A lone tyrosine stands out among the aliphatic and charged residues at our site on the small ribosomal subunit protein bS16, from the Terrabacteria group.

Here is the target: MAVRIRLKRFGAKKQPSYRFVVADSREARNGKYIEALGYYNPMTEPATIVVDAEKTREWIKNGALPTESVRMLLVRAGIWDQVKGGRREGSPAKAAEMAAPNATATEAGRPPEA

And here is our starting antibody Fv: VH: QVQLQESGPGLVKPSETLSLTCTVSGGSISSGNYGLGWIRQPPGKGLEWIGSILVGVFTDYNPSLKSRVTISVDTSKNQFSLKMNSMTAADTAVYYCARQLTEPVNKFGFLFLGAFDYWGQGTLVTVSS VL: QSALTQPPSVSGAPGQRVAISCTGSSANIGGGYYVHWYQQLPRTAPKLLIYGNNKRPSGVPDRFSGSQSGTSASLVITGLQPEDEADYFCQSRDSSLSAWVFGTGTKVTVL

Structure prediction before any mutation:
Amino acid sequence: MAVRIRLKRFGAKKQPSYRFVVADSREARNGKYIEALGYYNPMTEPATIVVDAEKTREWIKNGALPTESVRMLLVRAGIWDQVKGGRREGSPAKAAEMAAPNATATEAGRPPEA
Amino acid sequence: QVQLQESGPGLVKPSETLSLTCTVSGGSISSGNYGLGWIRQPPGKGLEWIGSILVGVFTDYNPSLKSRVTISVDTSKNQFSLKMNSMTAADTAVYYCARQLTEPVNKFGFLFLGAFDYWGQGTLVTVSS
Amino acid sequence: QSALTQPPSVSGAPGQRVAISCTGSSANIGGGYYVHWYQQLPRTAPKLLIYGNNKRPSGVPDRFSGSQSGTSASLVITGLQPEDEADYFCQSRDSSLSAWVFGTGTKVTVL
Repeated sequence: MAVRIRLKRFGAKKQPSYRFVVADSREARNGKYIEALGYYNPMTEPATIVVDAEKTREWIKNGALPTESVRMLLVRAGIWDQVKGGRREGSPAKAAEMAAPNATATEAGRPPEA
Repeated sequence: QVQLQESGPGLVKPSETLSLTCTVSGGSISSGNYGLGWIRQPPGKGLEWIGSILVGVFTDYNPSLKSRVTISVDTSKNQFSLKMNSMTAADTAVYYCARQLTEPVNKFGFLFLGAFDYWGQGTLVTVSS
Repeated sequence: QSALTQPPSVSGAPGQRVAISCTGSSANIGGGYYVHWYQQLPRTAPKLLIYGNNKRPSGVPDRFSGSQSGTSASLVITGLQPEDEADYFCQSRDSSLSAWVFGTGTKVTVL
């Protein structure tokens, strides 16, 4: 049972927008997600990436696995280095527990390597 | 300069639903690079976060209030709203709307920091018969 | 028990230095979550004073500074002025409450 951080497409036809979402890897690609971590709008100039880095780090710390597309966007946003170290002490079981229904609060607040 | 202003009734009867609206001026609520939230303060007491929205992305509620709170957006009026069901005397407070800060990292990336950088002036809501 | 505890009051004479502590835990400040600070003058809305532990928004005097260490944070006011008499609140994220949390508040009195 792996918990993934992946892109979910939103927005109007021909006006794509994506959310960074936490989801159970067994869930269908267009299925429910547990929590949103931010968004990617490729249609702005330049493209816009907004990330709750501390929430993302906490999920990664607890075993959530970013897809390659998510990792590449986090690198482009200058945020990957802040969040990649979270896995040192996390586990997939902890992330699955955090993914339980009715988890509502999603959060930013910790400084990047301040 | 972004400005926020709360509107709604100042008096609500017990068990009824509070409905407040925040009107944002000086910037679009759909810009997508900041959050919007509701915070309350009982008279003479501290601050309590109610919930936040990043428009088109997520809505996030204080778990202690989640079962009776809804935040919604009307982008055509540049407004977001708070609905709180089952009001009691303990819900008597000044209610604020506020903008939640993001900070640029580079030309593409923004960090959602969670600080509230612009506040409305607040509206007192009293729950009594 | 509040997640972020502040002293109820501090005082100082004009020109002095005062420090306001914000004491948290490993679930919030100690977990590396940012600390933000607000000034609330009587009968007004809070105003953002410090964000991201130590950054000042435009228009906030440099006599206000913030820091964080371990599970605690501190707001320091140097050169205390009469207009600094207000309530001050810290804010952070608490992972066990899954919420933004505010400190208990500190009244600063200028003697």

Every structure and binding effect we discuss is a model prediction, so experiments might tell a different story. H: and L: mark the antibody's heavy and light chains, each numbered sequentially, while target residues carry no prefix.

At the outset, CDR-H3 runs alongside a target strand, with H:Phe108, H:Phe110 and H:Phe112 pairing their backbones with Ile49 and Val51. CDR-H1 and CDR-H2 meet our tyrosine, Tyr39, and CDR-L1 rests against Glu54. We build each design on the best so far, called the reference, which changes only when a design outranks it.

## Design 1

H:p.Val57Trp/L:p.His36Asn ranks far worse than the reference. In CDR-H2, H:Val57 fits against Arg19, Gly38 and Tyr39, whereas L:His36 has no persistent target contact. The mutant cannot be placed reliably. Tryptophan may be too bulky for the valine's spot, though either mutation could be responsible.

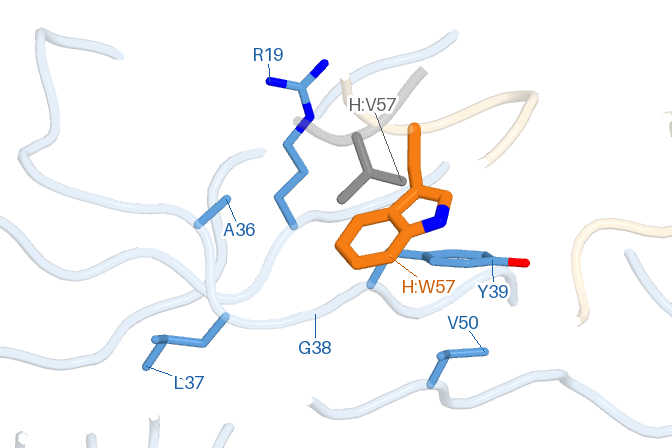
H:p.Val57Trp is shown with the old side chain gray, the new one orange, and target residues including Arg19, Gly38 and Tyr39 blue. Only one of the repeated predictions is pictured each time, with dashes for its possible hydrogen bonds; the description keeps to bonds found in a majority of the models.

## Design 2

H:p.Gly109His/L:p.Gly31Val/L:p.Tyr34Ser/L:p.Ser98Arg gives a much poorer predicted binder. In the reference, L:Tyr34 lies against Glu54, Pro111 and Pro112, and H:Gly109 grazes Ile49 and Ala77; the other two positions lack stable contacts. With no dependable model of the new complex, we can only suspect that serine gives up packing or histidine crowds the paired strand.

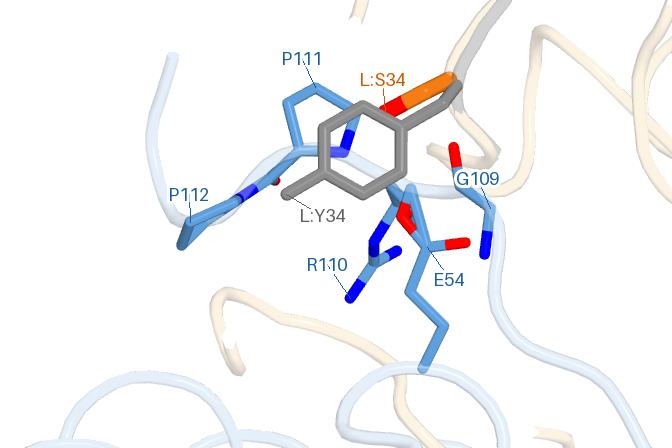
L:p.Tyr34Ser is overlaid on the reference pose near Glu54, Pro111 and Pro112.

## Design 3

With H:p.Phe58Asn/H:p.Leu113Phe, the antibody ranks far worse. The first mutation removes a ring that leans on Ala36, and the second enlarges a CDR-H3 residue with no regular target partner. The resulting placement is uncertain, and these modest contacts do not explain so large a drop.

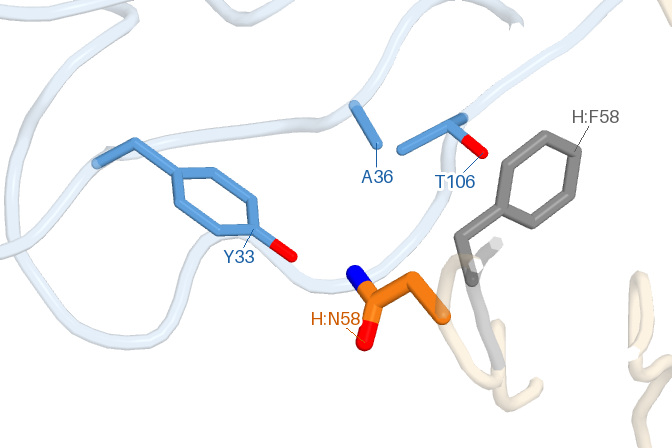
H:p.Phe58Asn is superimposed on the reference pose beside target Tyr33, Ala36 and Thr106.

## Design 4

H:p.Val57Asp/L:p.Tyr33Glu ranks worse. H:Asp57 keeps the backbone hydrogen bond to Arg19 and adds a salt bridge, but loses the valine's packing. L:Glu33 pairs with Arg57, yet sits near the equally negative Glu54. The antibody moves, separating H:Leu54 from Tyr39 and bringing L:Arg93 near Lys55. The new salt bridges apparently fail to offset lost packing and charge repulsion.

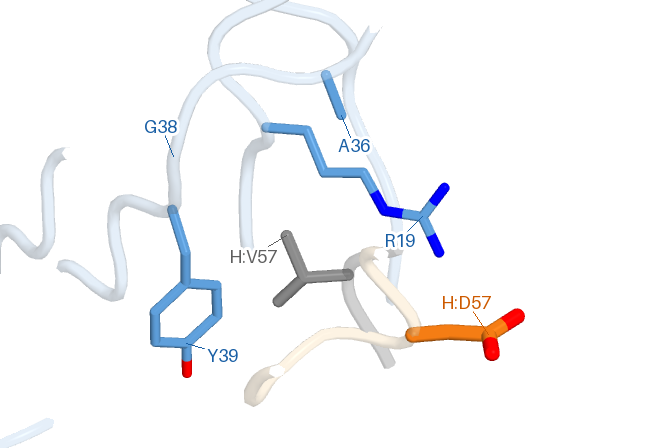
H:p.Val57Asp appears with Arg19, Ala36, Gly38 and Tyr39.

## Design 5

A far poorer predicted binder comes from H:p.Lys107Arg/L:p.Arg93Leu. H:Arg107 settles against Pro46, which the lysine only brushes. L:Leu93 skims Glu54, where the arginine has no lasting contact, and H:Leu54 leaves Tyr39 as the complex rearranges. Removing a positive charge near Glu54 may hurt, but the contacts hardly account for the size of the loss.

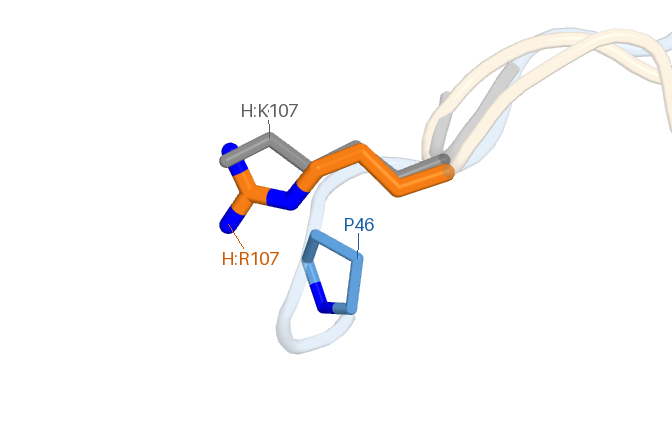
H:p.Lys107Arg is seen beside Pro46, with the old binder overlaid on the new pose.

## Design 6

H:p.Tyr61His/H:p.Leu111Trp ranks much worse. H:Tyr61 makes no consistent contact, but H:Leu111 nestles against Ile79 from within the paired stretch of CDR-H3. An indole may overfill that hydrophobic space, although the mutant's arrangement is too uncertain to confirm it.

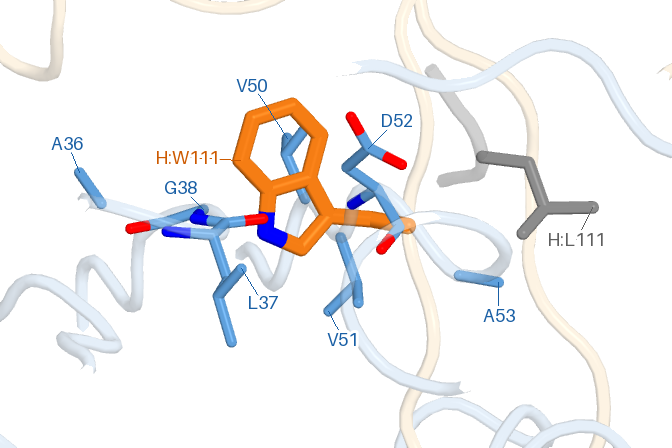
H:p.Leu111Trp is laid over the reference pose near Val50, Val51, Asp52 and Ala53.

## Design 7

H:p.Phe110Val/H:p.Leu111Thr/L:p.Tyr34Glu is a far poorer predicted binder. It shrinks the side chain covering Thr48 and Val50, makes the partner of Ile79 polar, and puts an acid where tyrosine meets Glu54. No trustworthy complex emerges. Each mutation is a plausible liability, and we cannot separate them.

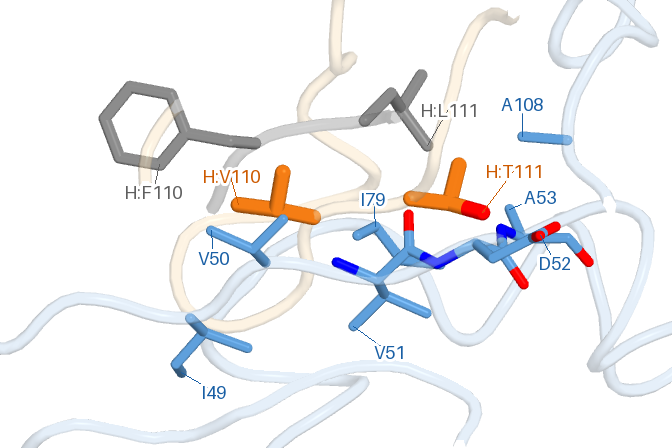
H:p.Phe110Val/H:p.Leu111Thr is mapped onto the reference pose beside Ile49, Val50, Val51 and Ile79.

## Design 8

The pair H:p.Gly32Val/H:p.Asn106Tyr ranks far worse. In the reference, the H:Gly32 backbone hydrogen-bonds to Tyr39, and H:Asn106 bonds to the backbone of Arg76 and Ala77 at a helix end. The mutant's position is unresolved. Tyrosine probably cannot reproduce the short amide's geometry, and valine may strain CDR-H1.

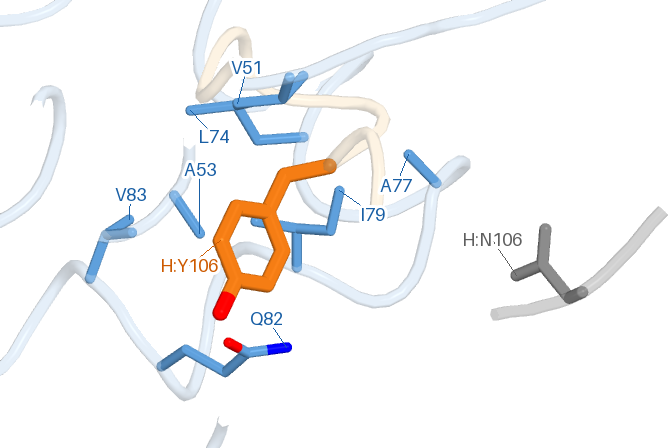
H:p.Asn106Tyr is set on the reference pose near Leu74, Ala77 and Ile79.

## Design 9

H:p.Gln100Thr/H:p.Leu113Phe ranks better and becomes the reference. Neither CDR-H3 position holds a target contact before or after, but the antibody resettles and L:Arg93 now lies against Lys55. The benefit may be indirect, through loop shape. Since H:Phe113 also appears in design 3, it is no guarantee of improvement.

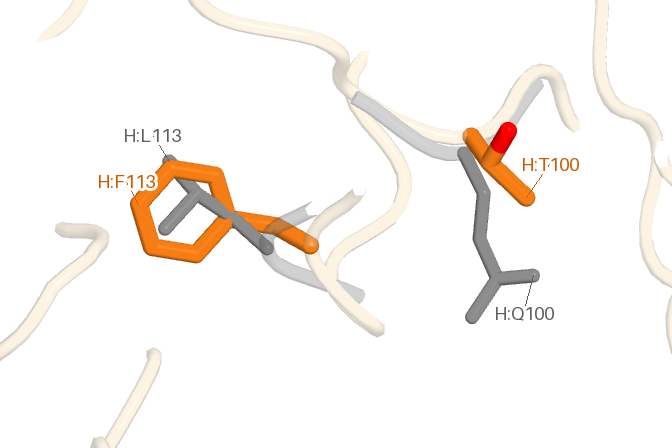
H:p.Gln100Thr/H:p.Leu113Phe is shown with the old binder on the new pose and no target residue near enough to draw.

## Design 10

H:p.Leu54Val/H:p.Pro104Gly makes a much poorer predicted binder. H:Leu54 reaches Tyr39 in the reference, while H:Pro104 has no firm target contact. The mutant finds no convincing placement. Valine may fall short of the tyrosine, or glycine may loosen a CDR-H3 that proline keeps in shape.

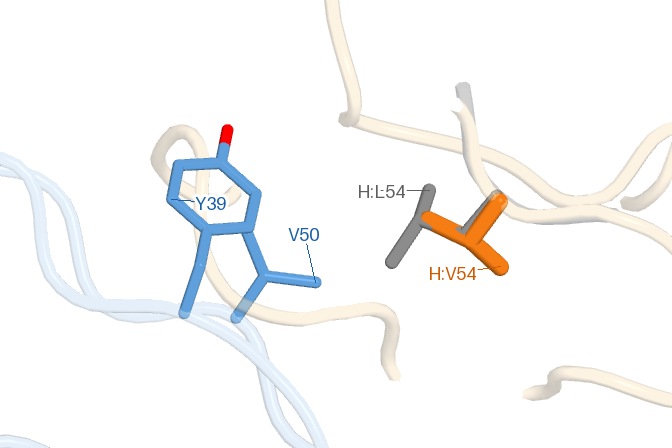
H:p.Leu54Val is overlaid on the reference pose with Tyr39 and Val50.

## Design 11

Carrying H:p.Gly109Ala/H:p.Phe110Ile/L:p.Gly32Ser/L:p.Tyr33Glu, this design ranks worse. H:Ile110 preserves the strand pairing and the Val50 contact but lets go of Thr48. H:Ala109 touches the target only lightly, and L:Ser32 retains a backbone hydrogen bond to Arg57. L:Glu33 trades the tyrosine's contacts with Glu54 and Glu58 for a salt bridge to Lys61.

As the antibody moves, CDR-H3 gains some packing, but H:Asn106 loses its bond to Arg76. Together with design 4, this suggests that tyrosine suits the helix's acidic patch better than glutamate does.

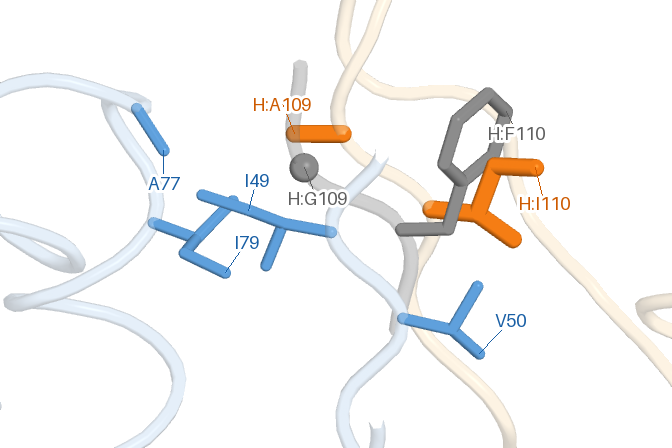
H:p.Gly109Ala/H:p.Phe110Ile appears near Ile49, Val50, Ala77 and Ile79, with the old binder fitted to the new pose.

## Design 12

H:p.Asn33Pro/H:p.Tyr34Asp/H:p.Phe58Ser/H:p.Phe113Ile is a better predicted binder, and all four mutations carry forward. H:Pro33 presses on Val50, which the asparagine merely grazes, while H:Asp34 stays unengaged. H:Ser58 surrenders the ring's packing against Ala36 and Leu37, and H:Ile113 brushes Ala53 and Glu54.

In the adjusted complex, H:Val57 reaches Leu37, H:Leu54 meets Asp52 and H:Leu111 meets Ala53, although some light-chain packing disappears. Closer nonpolar contact may explain the gain. Looking back at design 3, we see that the H:Phe58 ring is dispensable, at least in this combination.

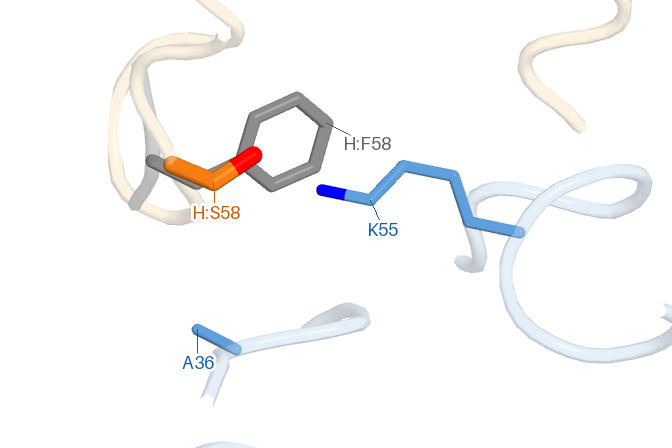
H:p.Phe58Ser is drawn with Ala36 and Lys55, the old binder superimposed on the new pose.

## Design 13

H:p.Leu54Asn/H:p.Arg99Ser/H:p.Leu101Pro/L:p.Ser58Pro ranks far worse. H:Asn54 loses the leucine's contact with Asp52, and H:Val57 slips off Leu37. The other three positions have no sustained target contact in either design, so the damage may also come from reshaping the base of CDR-H3.

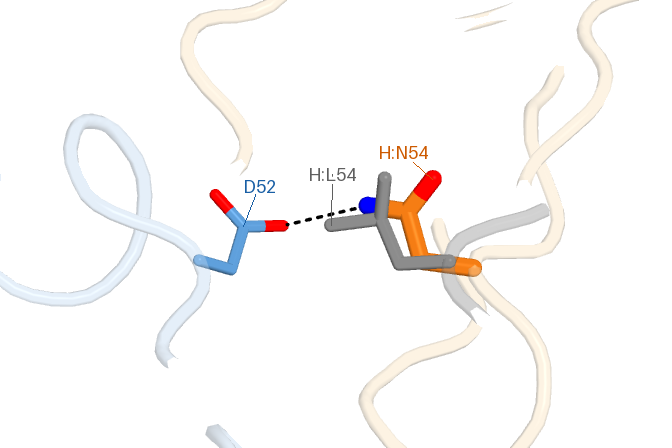
H:p.Leu54Asn is shown next to Asp52.

## Design 14

With H:p.Lys107Glu/H:p.Leu111Val/L:p.Trp100Leu, we get a better predicted binder and a new reference. H:Val111 keeps Ala53 and Ile79 but releases Gln82. H:Glu107, like the lysine, only skims Pro46 and Ala47, and L:Leu100 gives up the tryptophan's contact with Glu54.

The antibody repositions: L:Tyr33 hydrogen-bonds to Glu58, L:Tyr34 returns to Glu54, and L:Arg93 forms a salt bridge with Asp52. These gains may outweigh the losses, which include H:Leu54 against Asp52 and a backbone bond between H:Phe112 and Ala53.

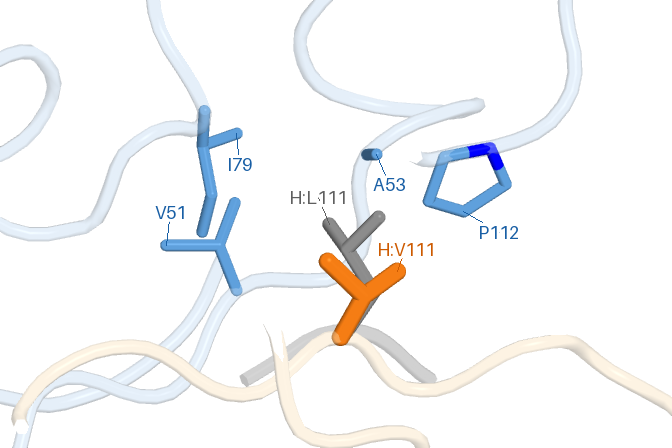
H:p.Leu111Val appears among Val51, Ala53 and Ile79, with the old binder placed on the new pose.

## What the target asks for

Design 14 is the best overall and ranks far better than the start. It accumulates the mutations of designs 9, 12 and 14, with H:Ile113 superseding H:Phe113.

Its sequence is: VH: QVQLQESGPGLVKPSETLSLTCTVSGGSISSGPDGLGWIRQPPGKGLEWIGSILVGVSTDYNPSLKSRVTISVDTSKNQFSLKMNSMTAADTAVYYCARTLTEPVNEFGFVFIGAFDYWGQGTLVTVSS VL: QSALTQPPSVSGAPGQRVAISCTGSSANIGGGYYVHWYQQLPRTAPKLLIYGNNKRPSGVPDRFSGSQSGTSASLVITGLQPEDEADYFCQSRDSSLSALVFGTGTKVTVL

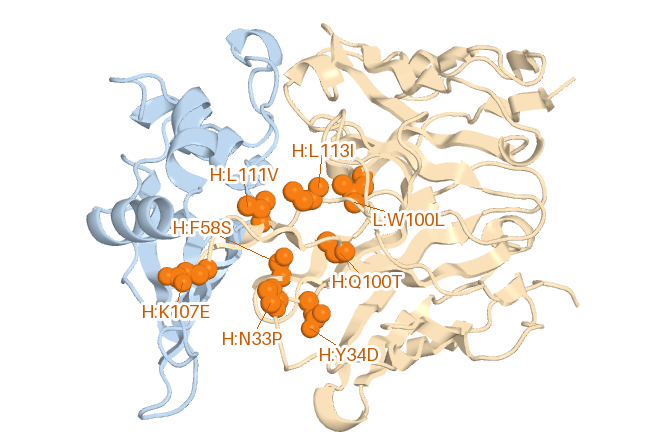
The final complex shows the target in pale blue and the binder in pale orange, with side chains that differ from the start as orange spheres.

Because every design combines mutations, preferences at single positions remain inferences. The predictions favor a CDR-H3 paired with the backbone of Ile49 and Val51, with aromatic H:Phe108, H:Phe110 and H:Phe112 covering Pro46, Thr48 and Val50. They favor a short amide, H:Asn106, at the helix end, and a modest aliphatic residue, H:Val111 or H:Leu111, against Ala53 and Ile79.

Around that core, they favor compact nonpolar side chains, with H:Pro33 on Val50 and H:Val57 on Tyr39. The acidic patch suits L:Tyr33 and L:Tyr34, along with positive L:Arg93 beside Asp52 and Glu54. Designs fare worse in the predictions when they replace H:Val57 or H:Leu111 with bulky or polar residues, substitute H:Leu54, or turn the CDR-L1 tyrosines into acids, even when a new salt bridge comes in exchange.